The target is a DUF3617 domain-containing protein from Erythrobacteraceae.

Target sequence: MRSIIVVGAALGLTLSACSDSSAPESVEDMADAAASMEKPEPGEYETTTELITFEVPGMGEQEAQMVRGMMEAGMTQATKYCLTEEEAEKGFEEAIREMQSGESKDDCTFERFDVSGNTIDSQMKCDDGAGNVGNIAMTGTVSPTTSDMTMEFDQTSEDIPGGSMKMKVNMKSRKIGECS

Starting minibinder sequence: SKDLELFREILEEIMEKSKGTPFENFVKIFKETVEKFEEEHKDDPDNKVLKYFKILYRILKIILIFSKMQ

Predicted complex (target, then binder):
């Protein structure tokens, strides 16, 4: 079987080695892929945020409820903002570059960065070399006037009670008009 | 005292970064909650819950970066 497939066009494929790699080769490759997406329209947007999960197993029950309540109260409101032409032109490219910039203490690497049509499916690992490791999954859809993104954070650290923290947030935006 | 000053600088940084984003009010509430917690526990400077707030800072920065992708 494998010798018949030697032609490199063997699409009957081993498991996952041929067609499902989403790992990016460089920051520039990721930025280029992000730049190929349709940019958002400038205008006034309304964003709705939902805290889906917040798990802090090493925190006392009353402190955990206080922090969760604070986060839910701060996140559940619809808010409006103006996306300027300058901001819209940047698209996702600037966000990718900022996450990889030297201003962050973390060494962040995308383990998966799959941008296909209107869909984003990515996973990033950030490690500060001091026992603090974050896994961030970002999945969702975008169009020139809408977005629906889910971000999932799985943080581990020897510096926190219980050794871990998990958080999942959904953010939805839609254009509702023109700025001012 | 030194650690407290550094953490307050971090809180001011995320306040500035949050302006004009959907998370401005949340960051304000977060900052006020952390400052109240610090005052209530100033006799326990190694309180482990304060270390959770520092990890939440990383999460907030990432959320703020992506909040402008809309």

All structures and outcomes here are computed predictions, and none has been confirmed by experiment.

The first variant carries Y52F, in helix 3 of the binder. Tyr52 lies against the target's Val56, Met59, Ile160, Pro161 and Met165 and hydrogen-bonds to its Gly58 backbone. The variant is predicted to bind better and becomes the best design so far. Phe52 gives up that bond but keeps the nonpolar neighbours, adds target Phe54 and Val67, and forms a backbone hydrogen bond with target Asp159. This largely hydrophobic pocket probably suits a ring without a hydroxyl.

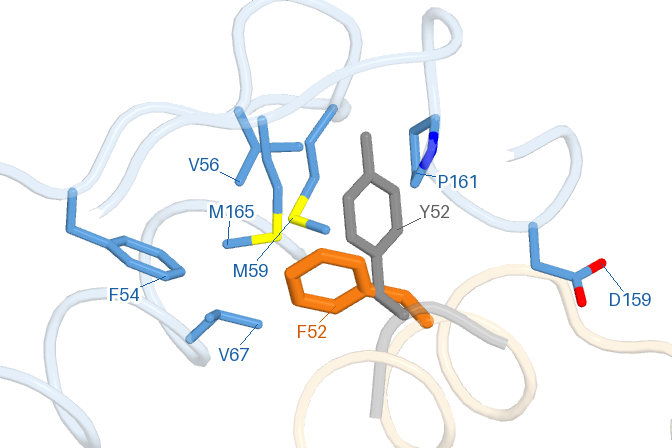
Y52F, with the old side chain gray, the new one orange and target residues blue, including Phe54, Val56, Met59 and Val67. Dashes in these pictures mark polar contacts in a single prediction; the text counts only contacts that most of the models share.

E5K reverses the charge of a helix 1 glutamate that has no lasting contact with the target. Predicted affinity is essentially unchanged, and the mutation is not kept. Lys5 finds no steady partner either, which may explain why its charge matters little.

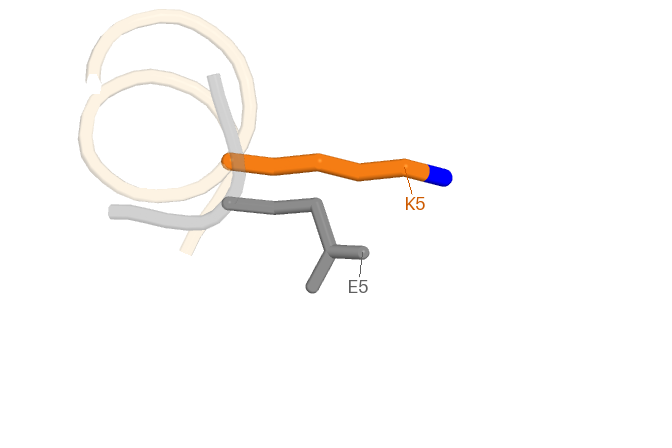
E5K, with no target residue near enough to draw.

In helix 2, F37W enlarges a ring that rests on target Met66. The variant is predicted to bind about as well, so Phe37 stays. Trp37 touches target Glu63 as well as Met66, but the extra surface appears to bring no net benefit.

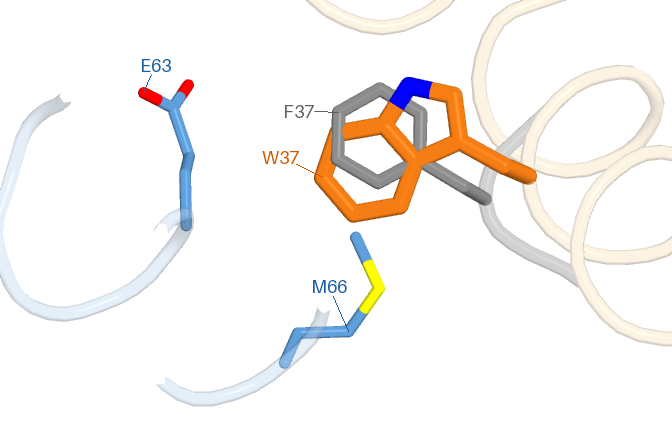
F37W beside target Glu63 and Met66.

F37K replaces the same ring on target Met66 with a flexible, charged chain. Predicted affinity is much higher, and the mutation is carried forward. Lys37 makes no steady target contact, but the binder settles differently: its Leu4 reaches target Glu63 and its Phe7 reaches Glu63 and Met66, while its Pro22 and Phe23 lose contacts among target Thr47, Thr49 and Met171. Removing the aromatic group plausibly lets binder helix 1 take over this stretch of target helix.

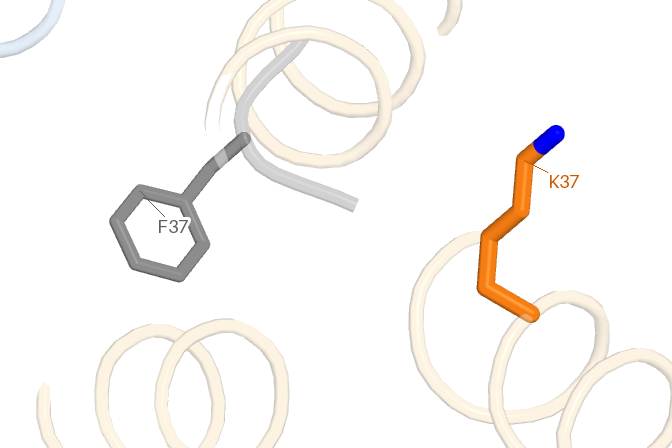
F37K, with the old binder overlaid on the new pose and no target residue close enough to show.

I55Y/M69I changes Ile55 in helix 3, which touches target Asp159 and Ile160, and Met69 in the binder's tail, which touches target Ala95. The pair is expected to hurt greatly and is dropped. Tyr55 makes hydrogen bonds with target Asn132 and Gln155, and Ile69 meets target Phe92 and Ala95, but the binder moves and its Leu4 and Phe7 lose their recent contacts. Either mutation could be responsible.

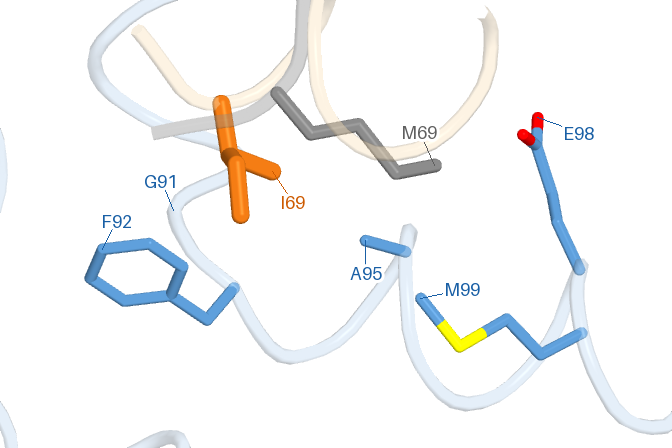
M69I, from I55Y/M69I, near target Phe92, Ala95, Glu98 and Met99.

F26I/I59L alters Phe26 in helix 2, which lies over target Met70 and Gly74, and Ile59 in helix 3, which sits among target Phe153, Gln155, Met165 and Met167. This variant is predicted to bind far worse, and neither mutation is kept. Leu59 retains the same neighbours, whereas Ile26 reaches only Gly74. Lost cover of Met70 is a plausible cause, although the two effects cannot be separated.

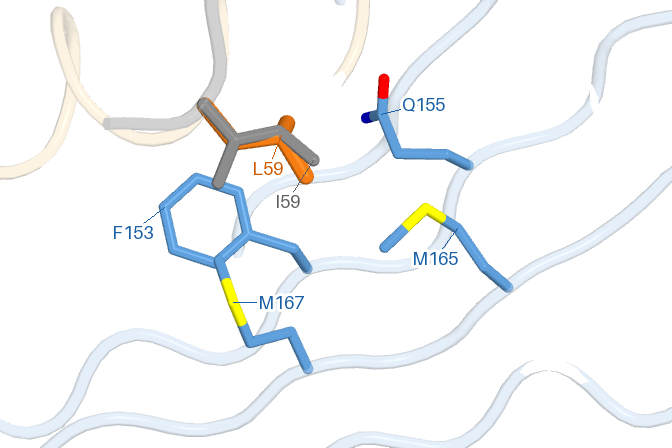
I59L, from F26I/I59L, among target Phe153, Gln155, Met165 and Met167.

F23M falls at the start of helix 2, where Phe23 touches target Met75 and shares a backbone hydrogen bond with target Gln77. Predicted affinity is much lower, so Phe23 remains. Met23 only grazes target Met171, and the repositioned binder loses helix 1 contacts with target Glu63 and Met66. The rigid ring may brace the arrangement in a way that a flexible chain cannot.

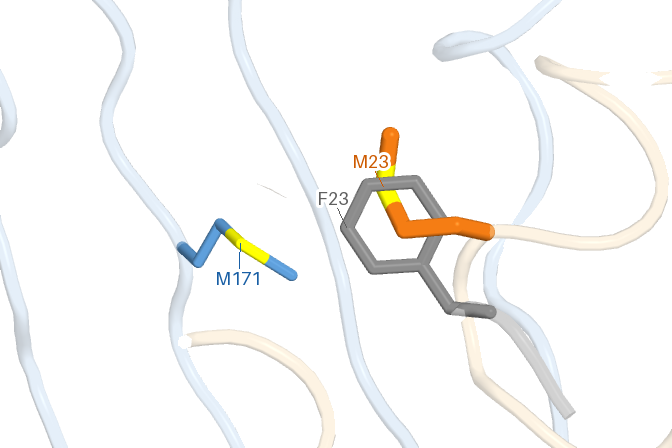
F23M near target Met171, with the old binder overlaid on the new pose.

R58Q neutralizes a helix 3 arginine that forms a salt bridge with target Asp106 and touches target Asp128. The mutation is expected to make little difference and is not adopted. Gln58 holds neither partner, which suggests that the salt bridge contributes little, as is common where water competes for charged groups.

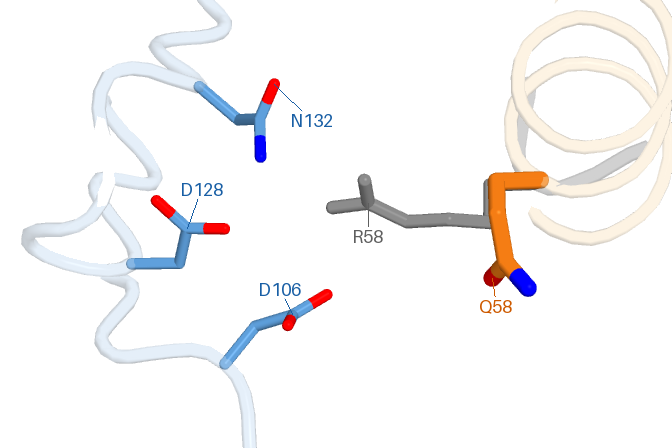
R58Q facing target Asp106, Asp128 and Asn132.

In helix 1, F7R replaces a ring lying against target Glu63, Met66 and Val67. The variant is predicted to bind much worse and is discarded. Arg7 finds no lasting partner, even in Glu63, and as the binder moves, its Leu4, Arg8 and Leu11 also lose contacts. Helix 1 seems to depend on nonpolar packing here, which a complementary charge does not replace.

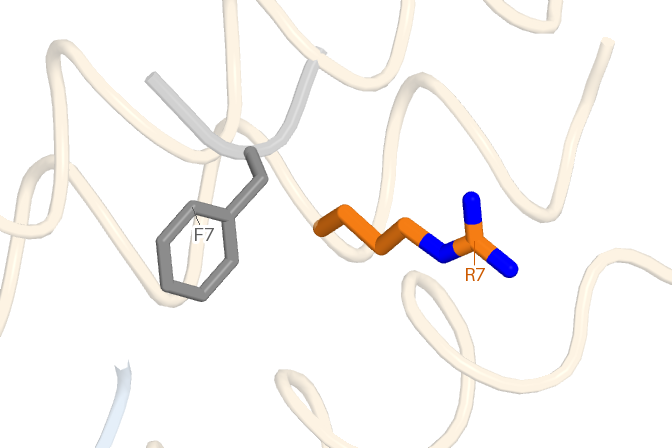
F7R, with the old binder overlaid on the new pose and no target residue within drawing range.

L60W puts a bulky ring in helix 3, where Leu60 touches target Met71. It is expected to hurt, and leucine is retained. Trp60 spans target Met71, Gly74 and Met75, but binder Phe23 loses Met75 and binder Leu56 loses target Phe54. The ring probably gains its contacts by crowding out others.

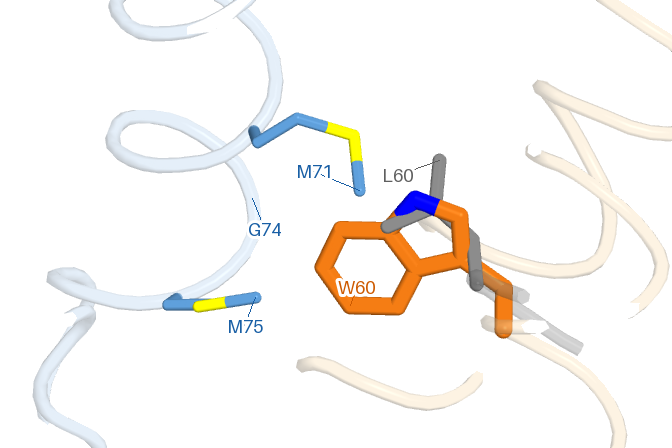
L60W against target Met71, Gly74 and Met75.

R58V returns to the binder arginine beside target Asp106 and Asp128. Predicted affinity is far lower, and Arg58 stays. The binder cannot be placed reliably, so its contacts offer no explanation. Since glutamine is tolerated, the lost charge is an unlikely cause; valine, branched close to the backbone, may instead unsettle helix 3.

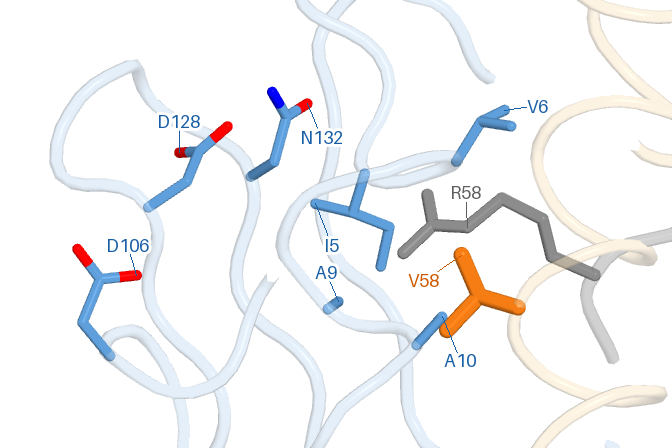
R58V, drawn with target residues including Asp106, Asp128 and Asn132.

K51S shortens a helix 3 lysine that leans on target Asp159. The mutation is expected to hurt substantially and is set aside. Ser51 hardly reaches Asp159, and the binder reorients, losing helix 1 contacts with target Glu63 and Met66. Lysine's length, positive charge and greater tendency to form a helix could all matter beside this acidic loop.

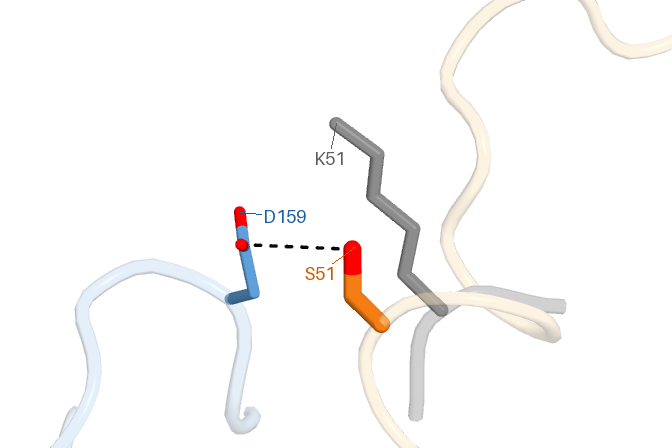
K51S beside target Asp159.

With F52E, a carboxylate replaces the binder ring that now sits among target Met59, Ile160 and Pro161. The variant is predicted to bind far worse, so Phe52 is kept. Glu52 only brushes target Asp159 and Pro161, and helix 1 contacts are again lost as the binder moves. A negative charge is probably costly in a nonpolar pocket edged by an aspartate.

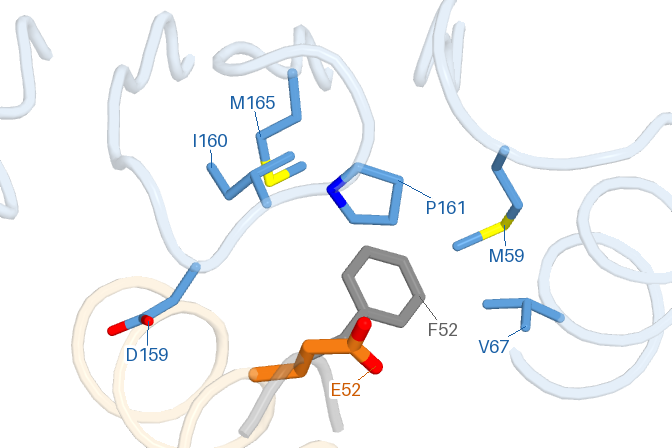
F52E with target Met59, Val67, Asp159, Ile160, Pro161 and Met165.

T21V/L64D changes Thr21, a binder loop residue that just skims target Gln77, and Leu64 in helix 3, which has no steady target partner. Predicted affinity is higher, making this the best design so far. Val21 still only skims Gln77, and Asp64 makes no lasting target contact. Elsewhere, binder Lys48 forms a salt bridge with target Asp159, and binder Glu24 and Phe52 reach target Thr79 and Met165 respectively, while some nonpolar contacts disappear. The benefit may be indirect and cannot be assigned to either mutation.

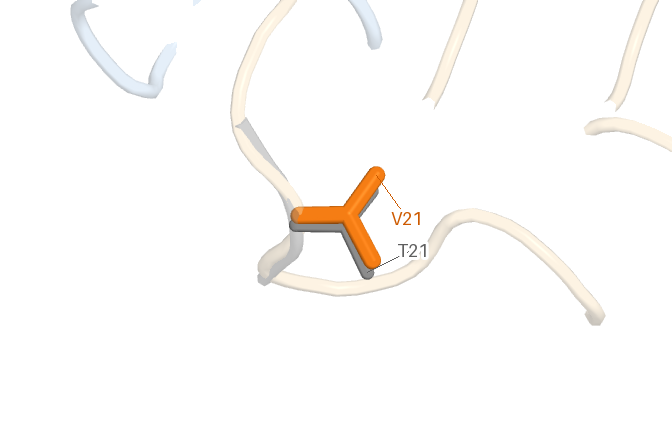
T21V, from T21V/L64D, with no target residue near enough to draw.

G20D adds an acidic side chain in the same loop, where Gly20 makes glancing contact with target Gln77. It is expected neither to help nor to hurt, and glycine stays. Asp20 is equally peripheral, which likely accounts for the tolerance, although binder Glu24 loses target Thr79.

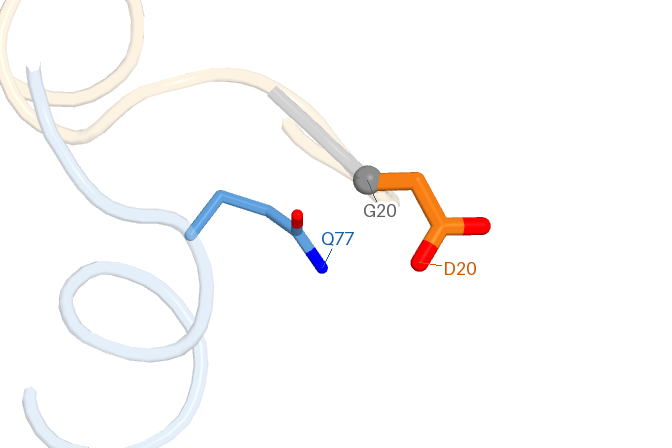
G20D near target Gln77.

R58A trims the binder arginine, now salt-bridged to both target Asp106 and Asp128, to a methyl group. Predicted affinity stays about level, and the mutation is not taken up. Ala58 has no steady target contact, so both bridges appear dispensable. Alanine, glutamine and arginine all suit helices better than valine does, which supports a structural role for this position.

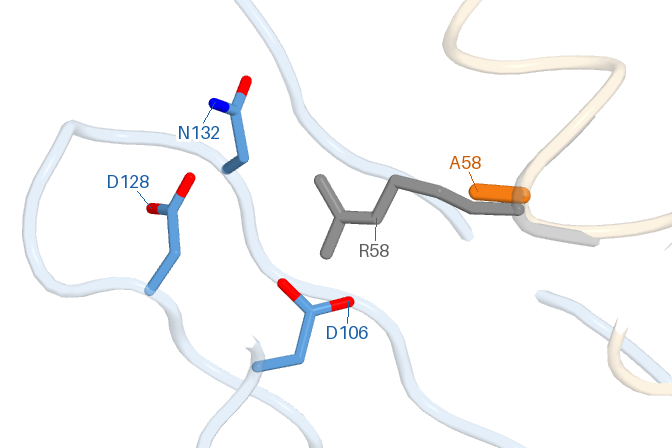
R58A facing target Asp106, Asp128 and Asn132.

The best design overall carries T21V/F37K/Y52F/L64D. It is predicted to bind far better than the starting design, with a confidently modelled interface.

Final sequence: SKDLELFREILEEIMEKSKGVPFENFVKIFKETVEKKEEEHKDDPDNKVLKFFKILYRILKIIDIFSKMQ

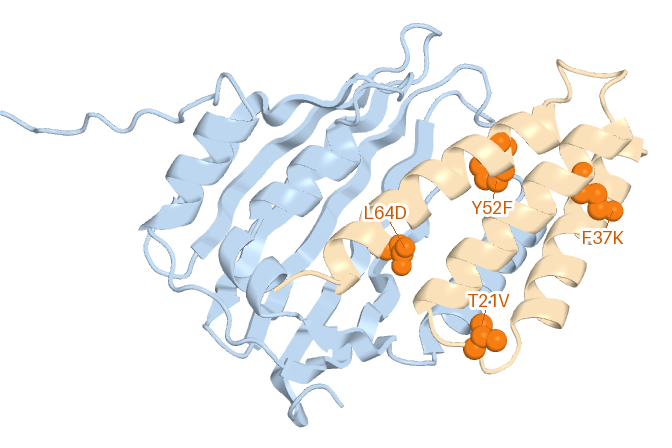
The final complex, with the target pale blue, the binder pale orange and the side chains of T21V/F37K/Y52F/L64D as orange spheres.

The predictions favor a binder that covers this target's methionine-rich surface with well-fitted nonpolar side chains. Phenylalanine is the preferred residue of those tried at binder position 7, against target Met59 and Val67; at 23, against target Met75; and at 52, among target Met59, Ile160, Pro161 and Met165. Binder Phe26, Ile55, Ile59 and Met69 also line the interface, though their importance is tested only in pairs. Binder Leu11, Ile62, Ile63 and Phe66 extend the hydrophobic face but are untested.

Around that face, the predictions favor lysine over serine at binder position 51, beside target Asp159, lysine over an aromatic ring at 37, and Val21 together with Asp64. Position 58 seems to need a helix-friendly residue more than a salt bridge. They disfavor charge in place of the rings at 7 and 52, flexible methionine at 23, branched valine at 58 and tryptophan's bulk at 60.